Client: The target is a DUF2624 domain-containing protein from Bacillaceae: MNIIMQQLINQKINSITESEFIQLAHKHGYQVTPAQTKAIFKIIKAQRIDIGNRSQIDQILERLRTETDPYIAGVVDELFEQFQHYLD

The starting antibody Fv, numbered sequentially along each chain, is: VH: QVQLVQSGAEVKKPGASVKVSCKASGYTFTNHKIHWVRQAPGQGLEWMGYIIAADGDASYHQNFKDRVTMTRDTSISTAYMELSRLRSDDTAVYYCARGGPSGPEALFLAIWGQGTTVTVSS VL: DIVMSQSPSSLSASVGDRVTITCKSSQSIYKISTGRYSLAWYQQKPGKSPKLLIYWASLRASGVPDRFSGSGSGTDFTLTISSLQPEDFATYYCQQRYSGRTFGQGTKLEIK

Structure prediction before any mutation:
Amino acid sequence: MNIIMQQLINQKINSITESEFIQLAHKHGYQVTPAQTKAIFKIIKAQRIDIGNRSQIDQILERLRTETDPYIAGVVDELFEQFQHYLD
Amino acid sequence: QVQLVQSGAEVKKPGASVKVSCKASGYTFTNHKIHWVRQAPGQGLEWMGYIIAADGDASYHQNFKDRVTMTRDTSISTAYMELSRLRSDDTAVYYCARGGPSGPEALFLAIWGQGTTVTVSS
Amino acid sequence: DIVMSQSPSSLSASVGDRVTITCKSSQSIYKISTGRYSLAWYQQKPGKSPKLLIYWASLRASGVPDRFSGSGSGTDFTLTISSLQPEDFATYYCQQRYSGRTFGQGTKLEIK
């Protein structure tokens, strides 16, 4: 049971800044612009994220695909997947 | 001219460990992950995990979690994969790989090292 | 893990033929985030490392000839070579990255 880890991951995700997000994406090999990052943050900051809530994550990702573009949604999806690995 | 150049072939006995190196050139090493994939003789490809070059954080496939360690040395742009408690079925070619240059291709493994043959025999 | 099953395991064809290789996933690999299937195809020639051909089920990687195409939906995917060339002798692997990363067992393409 990874409930304590889930709480720590949620705290990190919900406190991430735009600068921190750009650095995180870059070290995973993904290029994101400041403009793209602002668009992402409008969507992800609209609610408190629970990495364990698959329905919520799917809705966020679908909004990203339609309101930004599939590449950006794919990058965010990959970064969520990174955090999900820690729950195993 | 992005390149991943791996260390040479290894012959090991069961129970030993092997450490394979992957030297990167032609790009900023700390801006990418390095993945490790193996291929047993006559078999398909098996993803083992990756390391984030920038901070050394690694993610391992469950089949290897207990025996694999991935590290890197940023001063020489080199990633390492060490597999311990070797068994005969660990005989394989071990590849390092990186995501594509940019855009949607970056999420898939587009750049590969030449491979390192590891033979485990008694 | 998501199992990727390829067929056939091997096939022989002549230069100029249209070749189709199939790959089936044990569950859906559709990514809501991209609106695409999380599937890639790789080519591996004897003694060489794999080469990415197709990503997101249907997009060609940089430098890949347009005779290579990918398609599919649900759990069923295909790689098509529209006019086989001598340099296309290789083993072809599909790979999912929807959850973890798993490869198919490969399809060996032999040129008659």

Consultant: Every structure here is predicted, and each outcome comes from comparing computed interfaces rather than from measurement.

Client: Is the VH S59A/L107K plus VL R97H variant predicted to be a stronger binder?

Consultant: No, it should bind about as well, so the start remains the parent. VH K107 trades packing on target Y30 and G74 for salt bridges to E78 and E81, and VH A59 rests against target H85. VL H97 loses the arginine's bridge to target E78, so gains and losses may cancel.

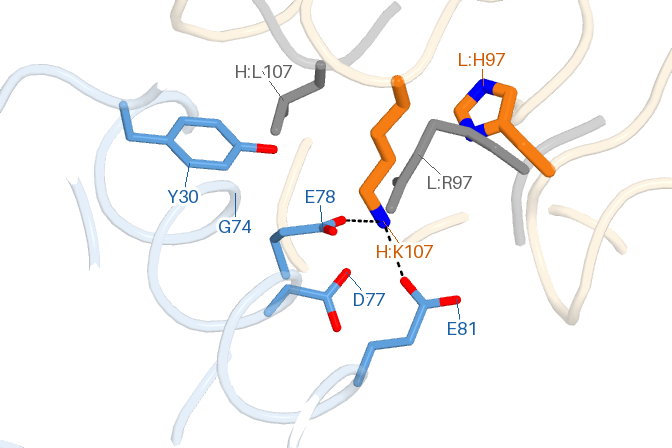
VH L107K and VL R97H near target Y30, E78 and E81, with old side chains gray, new ones orange and target residues blue. Here and below, any dashes link polar atoms that lie close in one sampled model; the text goes by what most predictions agree on, which may be fewer bonds.

Client: Is VH N31T/A54F/D57S expected to enhance or reduce affinity?

Consultant: It is expected to reduce it. In the parent, VH N31 and D57 hydrogen-bond to target G29 and Y86, and VH A54 lies against target K27. Phenylalanine might crowd that spot, but the variant cannot be placed reliably enough to tell.

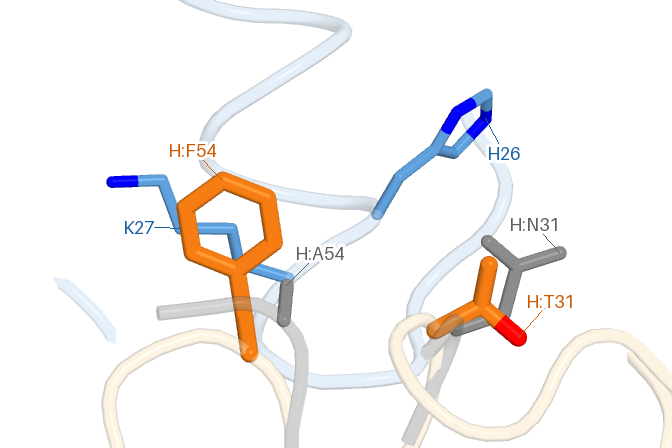
VH N31T/A54F beside target H26 and K27.

Client: After VH L107F, does predicted binding go down?

Consultant: No, it rises sharply, and this becomes the parent. The leucine in CDR-H3 touches target Y30, G74 and E78. Phenylalanine keeps the first two, leaves E78 and adds Y71 and V75. Its broad, nonpolar ring probably fills this aromatic and hydrophobic patch more completely.

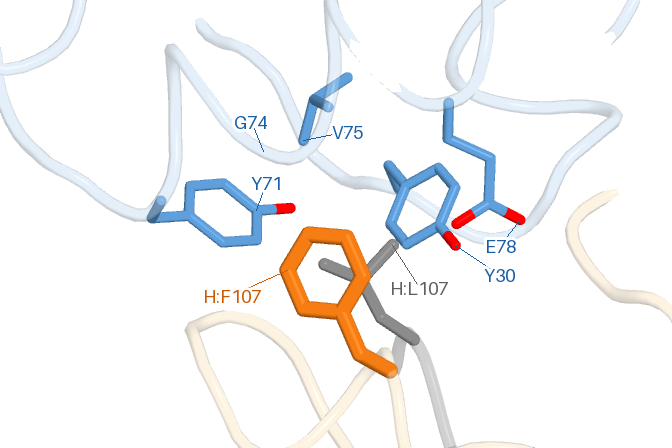
VH L107F among target Y30, Y71, G74, V75 and E78.

Client: With VH H32L/I52Q and VL S33V, is predicted binding worse than the parent's?

Consultant: Yes, far worse. The parent's VH H32 and I52 touch target G29 and K27, while VL S33 hydrogen-bonds to target D77. Valine lacks serine's hydroxyl, but without a dependable structure the blame cannot be assigned.

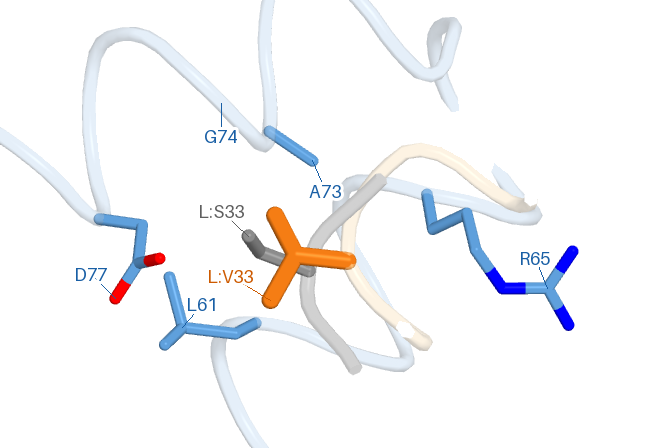
VL S33V near target L61, A73 and D77.

Client: Is VH N31M modelled as a stronger binder?

Consultant: No, about the same. This CDR-H1 position keeps touching target H26 and loses its backbone hydrogen bond to G29, which suggests that bond matters little.

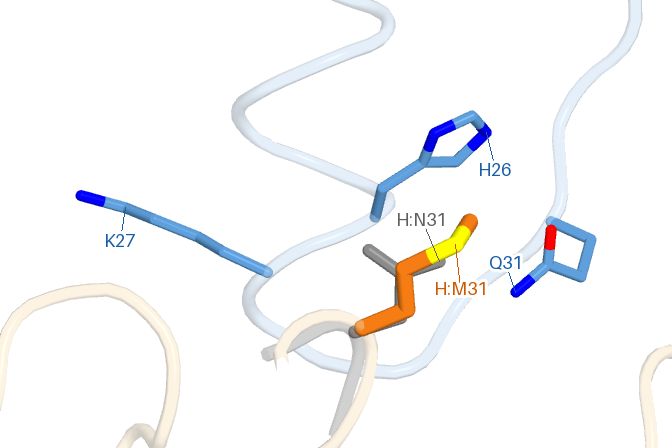
VH N31M beside target H26, K27 and Q31.

Client: Is VL K31R/I32S expected to raise or lower affinity?

Consultant: It is expected to raise it, and both substitutions join the parent. In CDR-L1, arginine bridges target D77 and E81 as lysine does. Serine only grazes target R65, losing a backbone hydrogen bond, and VH Y50 loses its bond to target Q82. These contacts do not explain the gain.

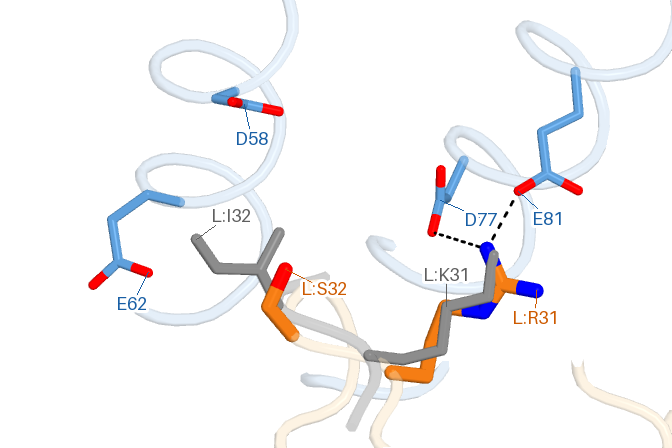
VL K31R/I32S with target D58, E62, D77 and E81.

Client: Does computed binding fall after VH I52D/P104G with VL G35M?

Consultant: Yes, steeply. VH D52 adds a salt bridge to target K27, VL M35 reaches target R65, and VH position 104 still only brushes target Y71. VL S33 loses contact with target A73. Putting a charge where isoleucine sits may cost more than the bridge repays, though this trial does not isolate that.

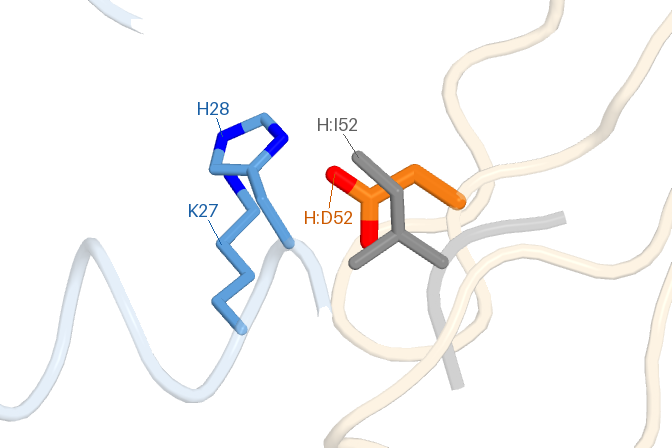
VH I52D beside target K27 and H28.

Client: Is VH D55W predicted to bind worse than the parent?

Consultant: Yes, much worse. This CDR-H2 aspartate forms a salt bridge with target K27, whereas tryptophan merely lies against it. Although VH I52 gains contact with target H28, packing apparently cannot replace the charge pair.

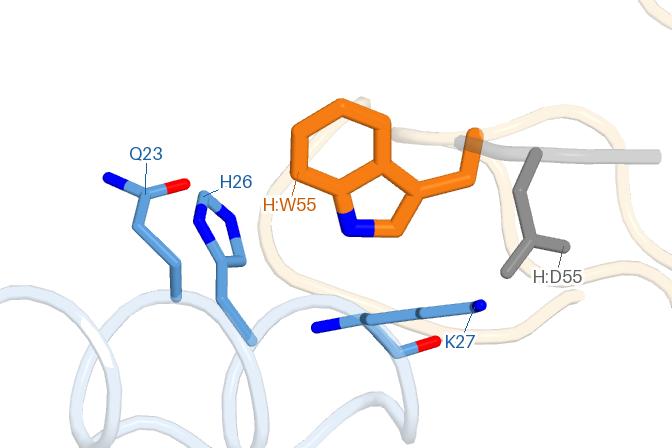
VH D55W near target Q23, H26 and K27.

Client: Should VH Y50L with VL S33A/G35Y bind more strongly?

Consultant: No, it is predicted to be weaker. VL Y35 gains a hydrogen bond to target R65 and packs against R65 and P70. However, VL A33 loses the hydrogen bond to target D77 and contact with L61, and VH L50 loses a faint touch on target Q82. The losses seem to outweigh the gains.

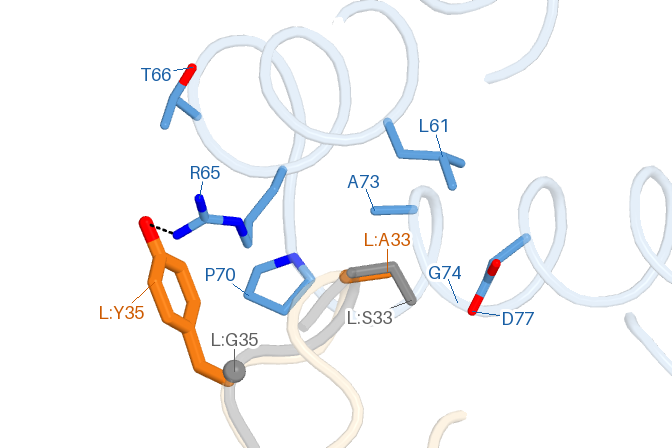
VL S33A/G35Y with target L61, R65, P70 and D77.

Client: Is VH N31T with VL R97K expected to enhance or reduce affinity?

Consultant: Neither is expected, so the parent stays. VL K97 preserves the salt bridge to target E78, and VH T31 swaps contact with target H26 for a backbone bond to G29. Gains and losses elsewhere appear to balance.

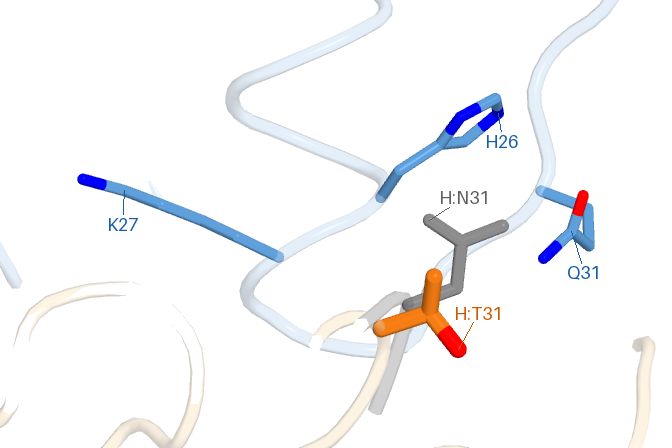
VH N31T near target H26, K27 and Q31.

Client: After VH N31T/L109P with VL R97N, does modelled binding drop?

Consultant: Yes, a long way. VH T31 makes the same swap, but neutral VL N97 loses the bridge to target E78. VH position 109 has no stable target contact before or after, though proline could distort CDR-H3. Either of those two changes might be responsible.

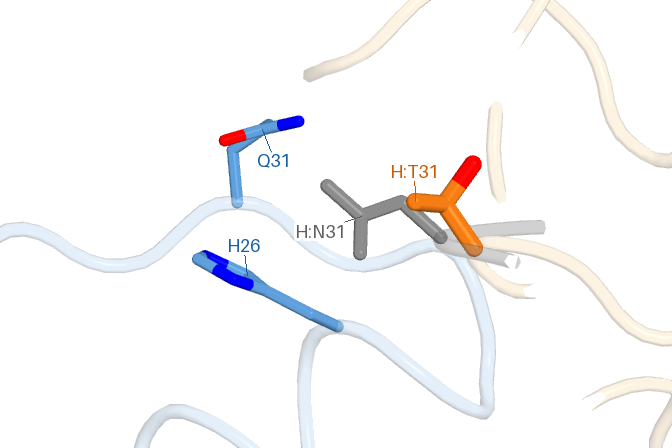
VH N31T beside target H26 and Q31.

Client: Does VH F107K with VL R97K make a worse binder than the parent?

Consultant: Yes, far worse in the prediction, with no trustworthy bound structure. VL K97 appears tolerated in an earlier trial, so suspicion falls on replacing the ring against target Y30, Y71, G74 and V75 with a flexible, charged chain.

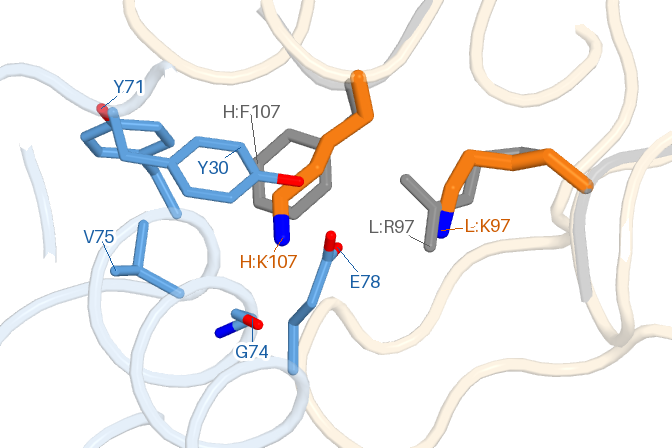
VH F107K and VL R97K, laid onto the parent's pose, near target Y30, Y71 and E78.

Client: Is VH N31T/I52L with VL R31K a stronger binder?

Consultant: No, it is predicted to be much weaker. VH T31 again bonds to target G29, VL K31 keeps both salt bridges, and VH L52 shifts from target K27 to H28. Isoleucine's shape or arginine's broader charged group may matter, but with hydrogen bonds gained elsewhere, the contacts explain this poorly.

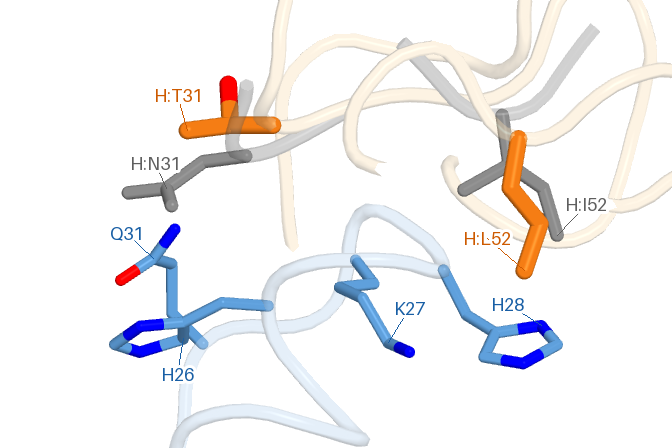
VH N31T/I52L with target H26, K27 and H28.

Client: Is VH G103H/P104L/F107L expected to help or hurt affinity?

Consultant: It is expected to hurt greatly. The parent's VH G103 and P104 only skim target Y71, while VH F107 sits against it. The variant's placement is uncertain, but undoing the earlier phenylalanine gain is a likely cause, and losing glycine could also strain the loop.

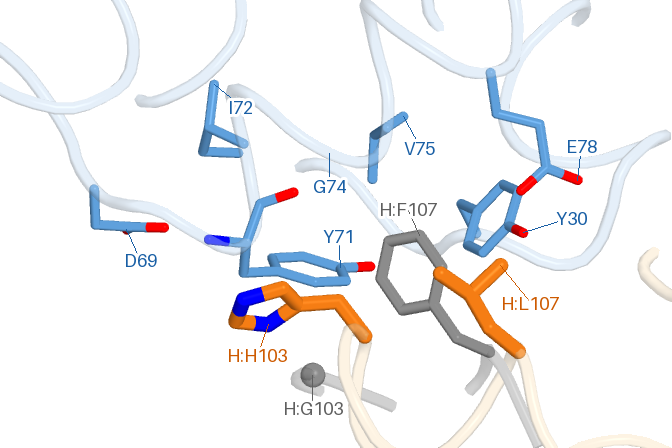
VH G103H/F107L, laid onto the parent's pose, near target Y30, Y71 and V75.

Client: Does predicted binding go down with VH F107I alone?

Consultant: Yes, sharply, and no reliable complex emerges. Isoleucine is hydrophobic too, so the patch around target Y30 and Y71 seems to need the size and flatness of a ring.

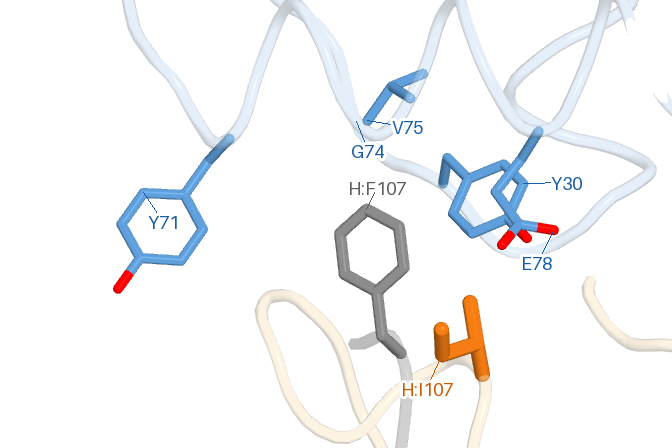
VH F107I among target Y30, Y71, G74 and V75.

Client: Is VH I52E/F107Y computed to bind worse than the parent?

Consultant: Yes, far worse, and its contacts are uncertain. Glutamate puts charge where isoleucine meets target K27, and tyrosine brings a hydroxyl to the largely nonpolar patch around target V75. Either could be costly to bury.

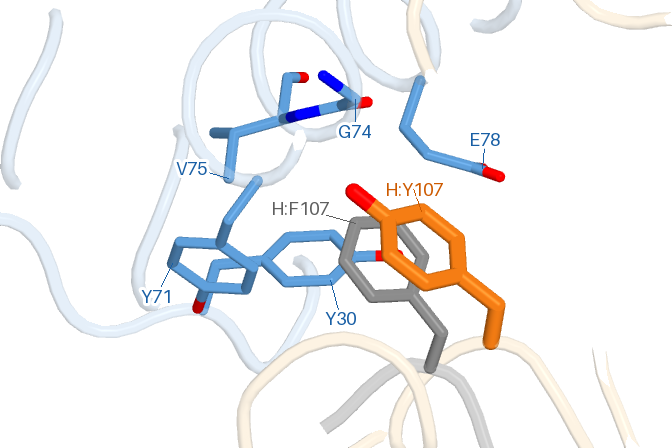
VH F107Y near target Y30, Y71, G74 and V75.

Client: Is VH N31H predicted to bind more strongly?

Consultant: No, about equally, and it is not kept. Histidine rests against target H26 just as asparagine does, which fits a tolerant position.

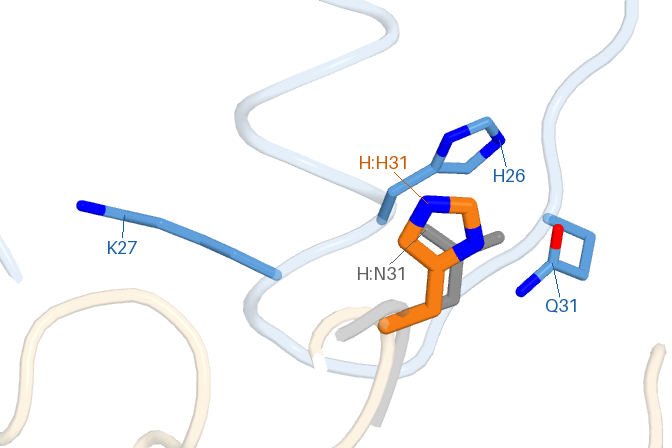
VH N31H beside target H26, K27 and Q31.

Client: Is VH P104L with VL R36Y/R97K expected to enhance or reduce affinity?

Consultant: It is expected to enhance it, and all three are kept. VH L104 packs against target P70 and Y71, where proline only grazes Y71. VL Y36 also meets target P70, where arginine has no stable contact. VL K97 retains the bridge to target E78, and VH Y50 regains its bond to target Q82. The added nonpolar packing plausibly helps, though no substitution is isolated.

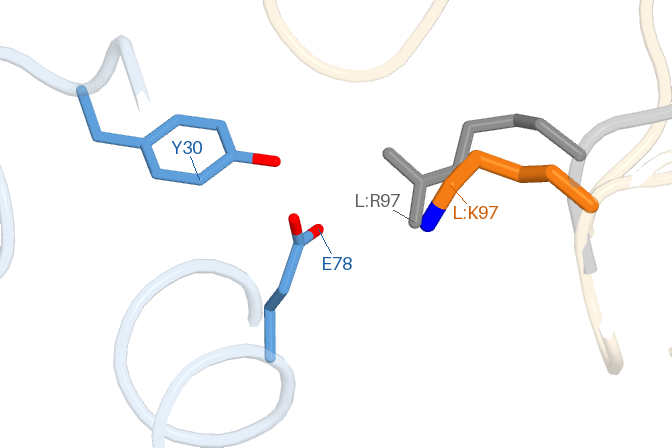
VL R97K near target Y30 and E78.

Client: Which design ranks highest overall?

Consultant: That one, predicted to bind far better than the start. It carries VH P104L/L107F and VL K31R/I32S/R36Y/R97K: VH: QVQLVQSGAEVKKPGASVKVSCKASGYTFTNHKIHWVRQAPGQGLEWMGYIIAADGDASYHQNFKDRVTMTRDTSISTAYMELSRLRSDDTAVYYCARGGPSGLEAFFLAIWGQGTTVTVSS VL: DIVMSQSPSSLSASVGDRVTITCKSSQSIYRSSTGYYSLAWYQQKPGKSPKLLIYWASLRASGVPDRFSGSGSGTDFTLTISSLQPEDFATYYCQQKYSGRTFGQGTKLEIK

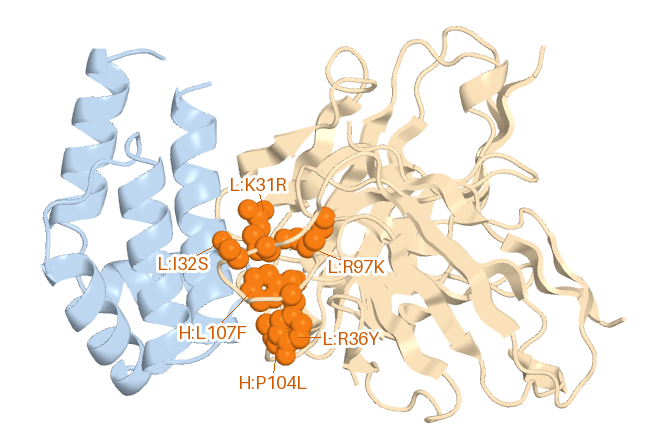
The final complex, with the target pale blue, the binder pale orange and side chains differing from the start as orange spheres.

Client: What does this target want from a binder?

Consultant: Most clearly, the predictions favor phenylalanine at VH 107 against target Y30, Y71, G74 and V75, and aspartate at VH 55 opposite target K27.

Less directly, through combined substitutions, they favor isoleucine at VH 52, serine at VL 33 to bond with target D77, and positive charges facing target D77, E78 and E81: arginine at VL 31, and lysine or arginine at VL 97. Leucine at VH 104 and tyrosine at VL 36 appear to suit target P70, while VH 31 accepts several side chains.

They argue against aliphatic or charged replacements for VH F107, and against giving up the salt bridge to target K27 or the hydrogen bond to target D77 for extra packing.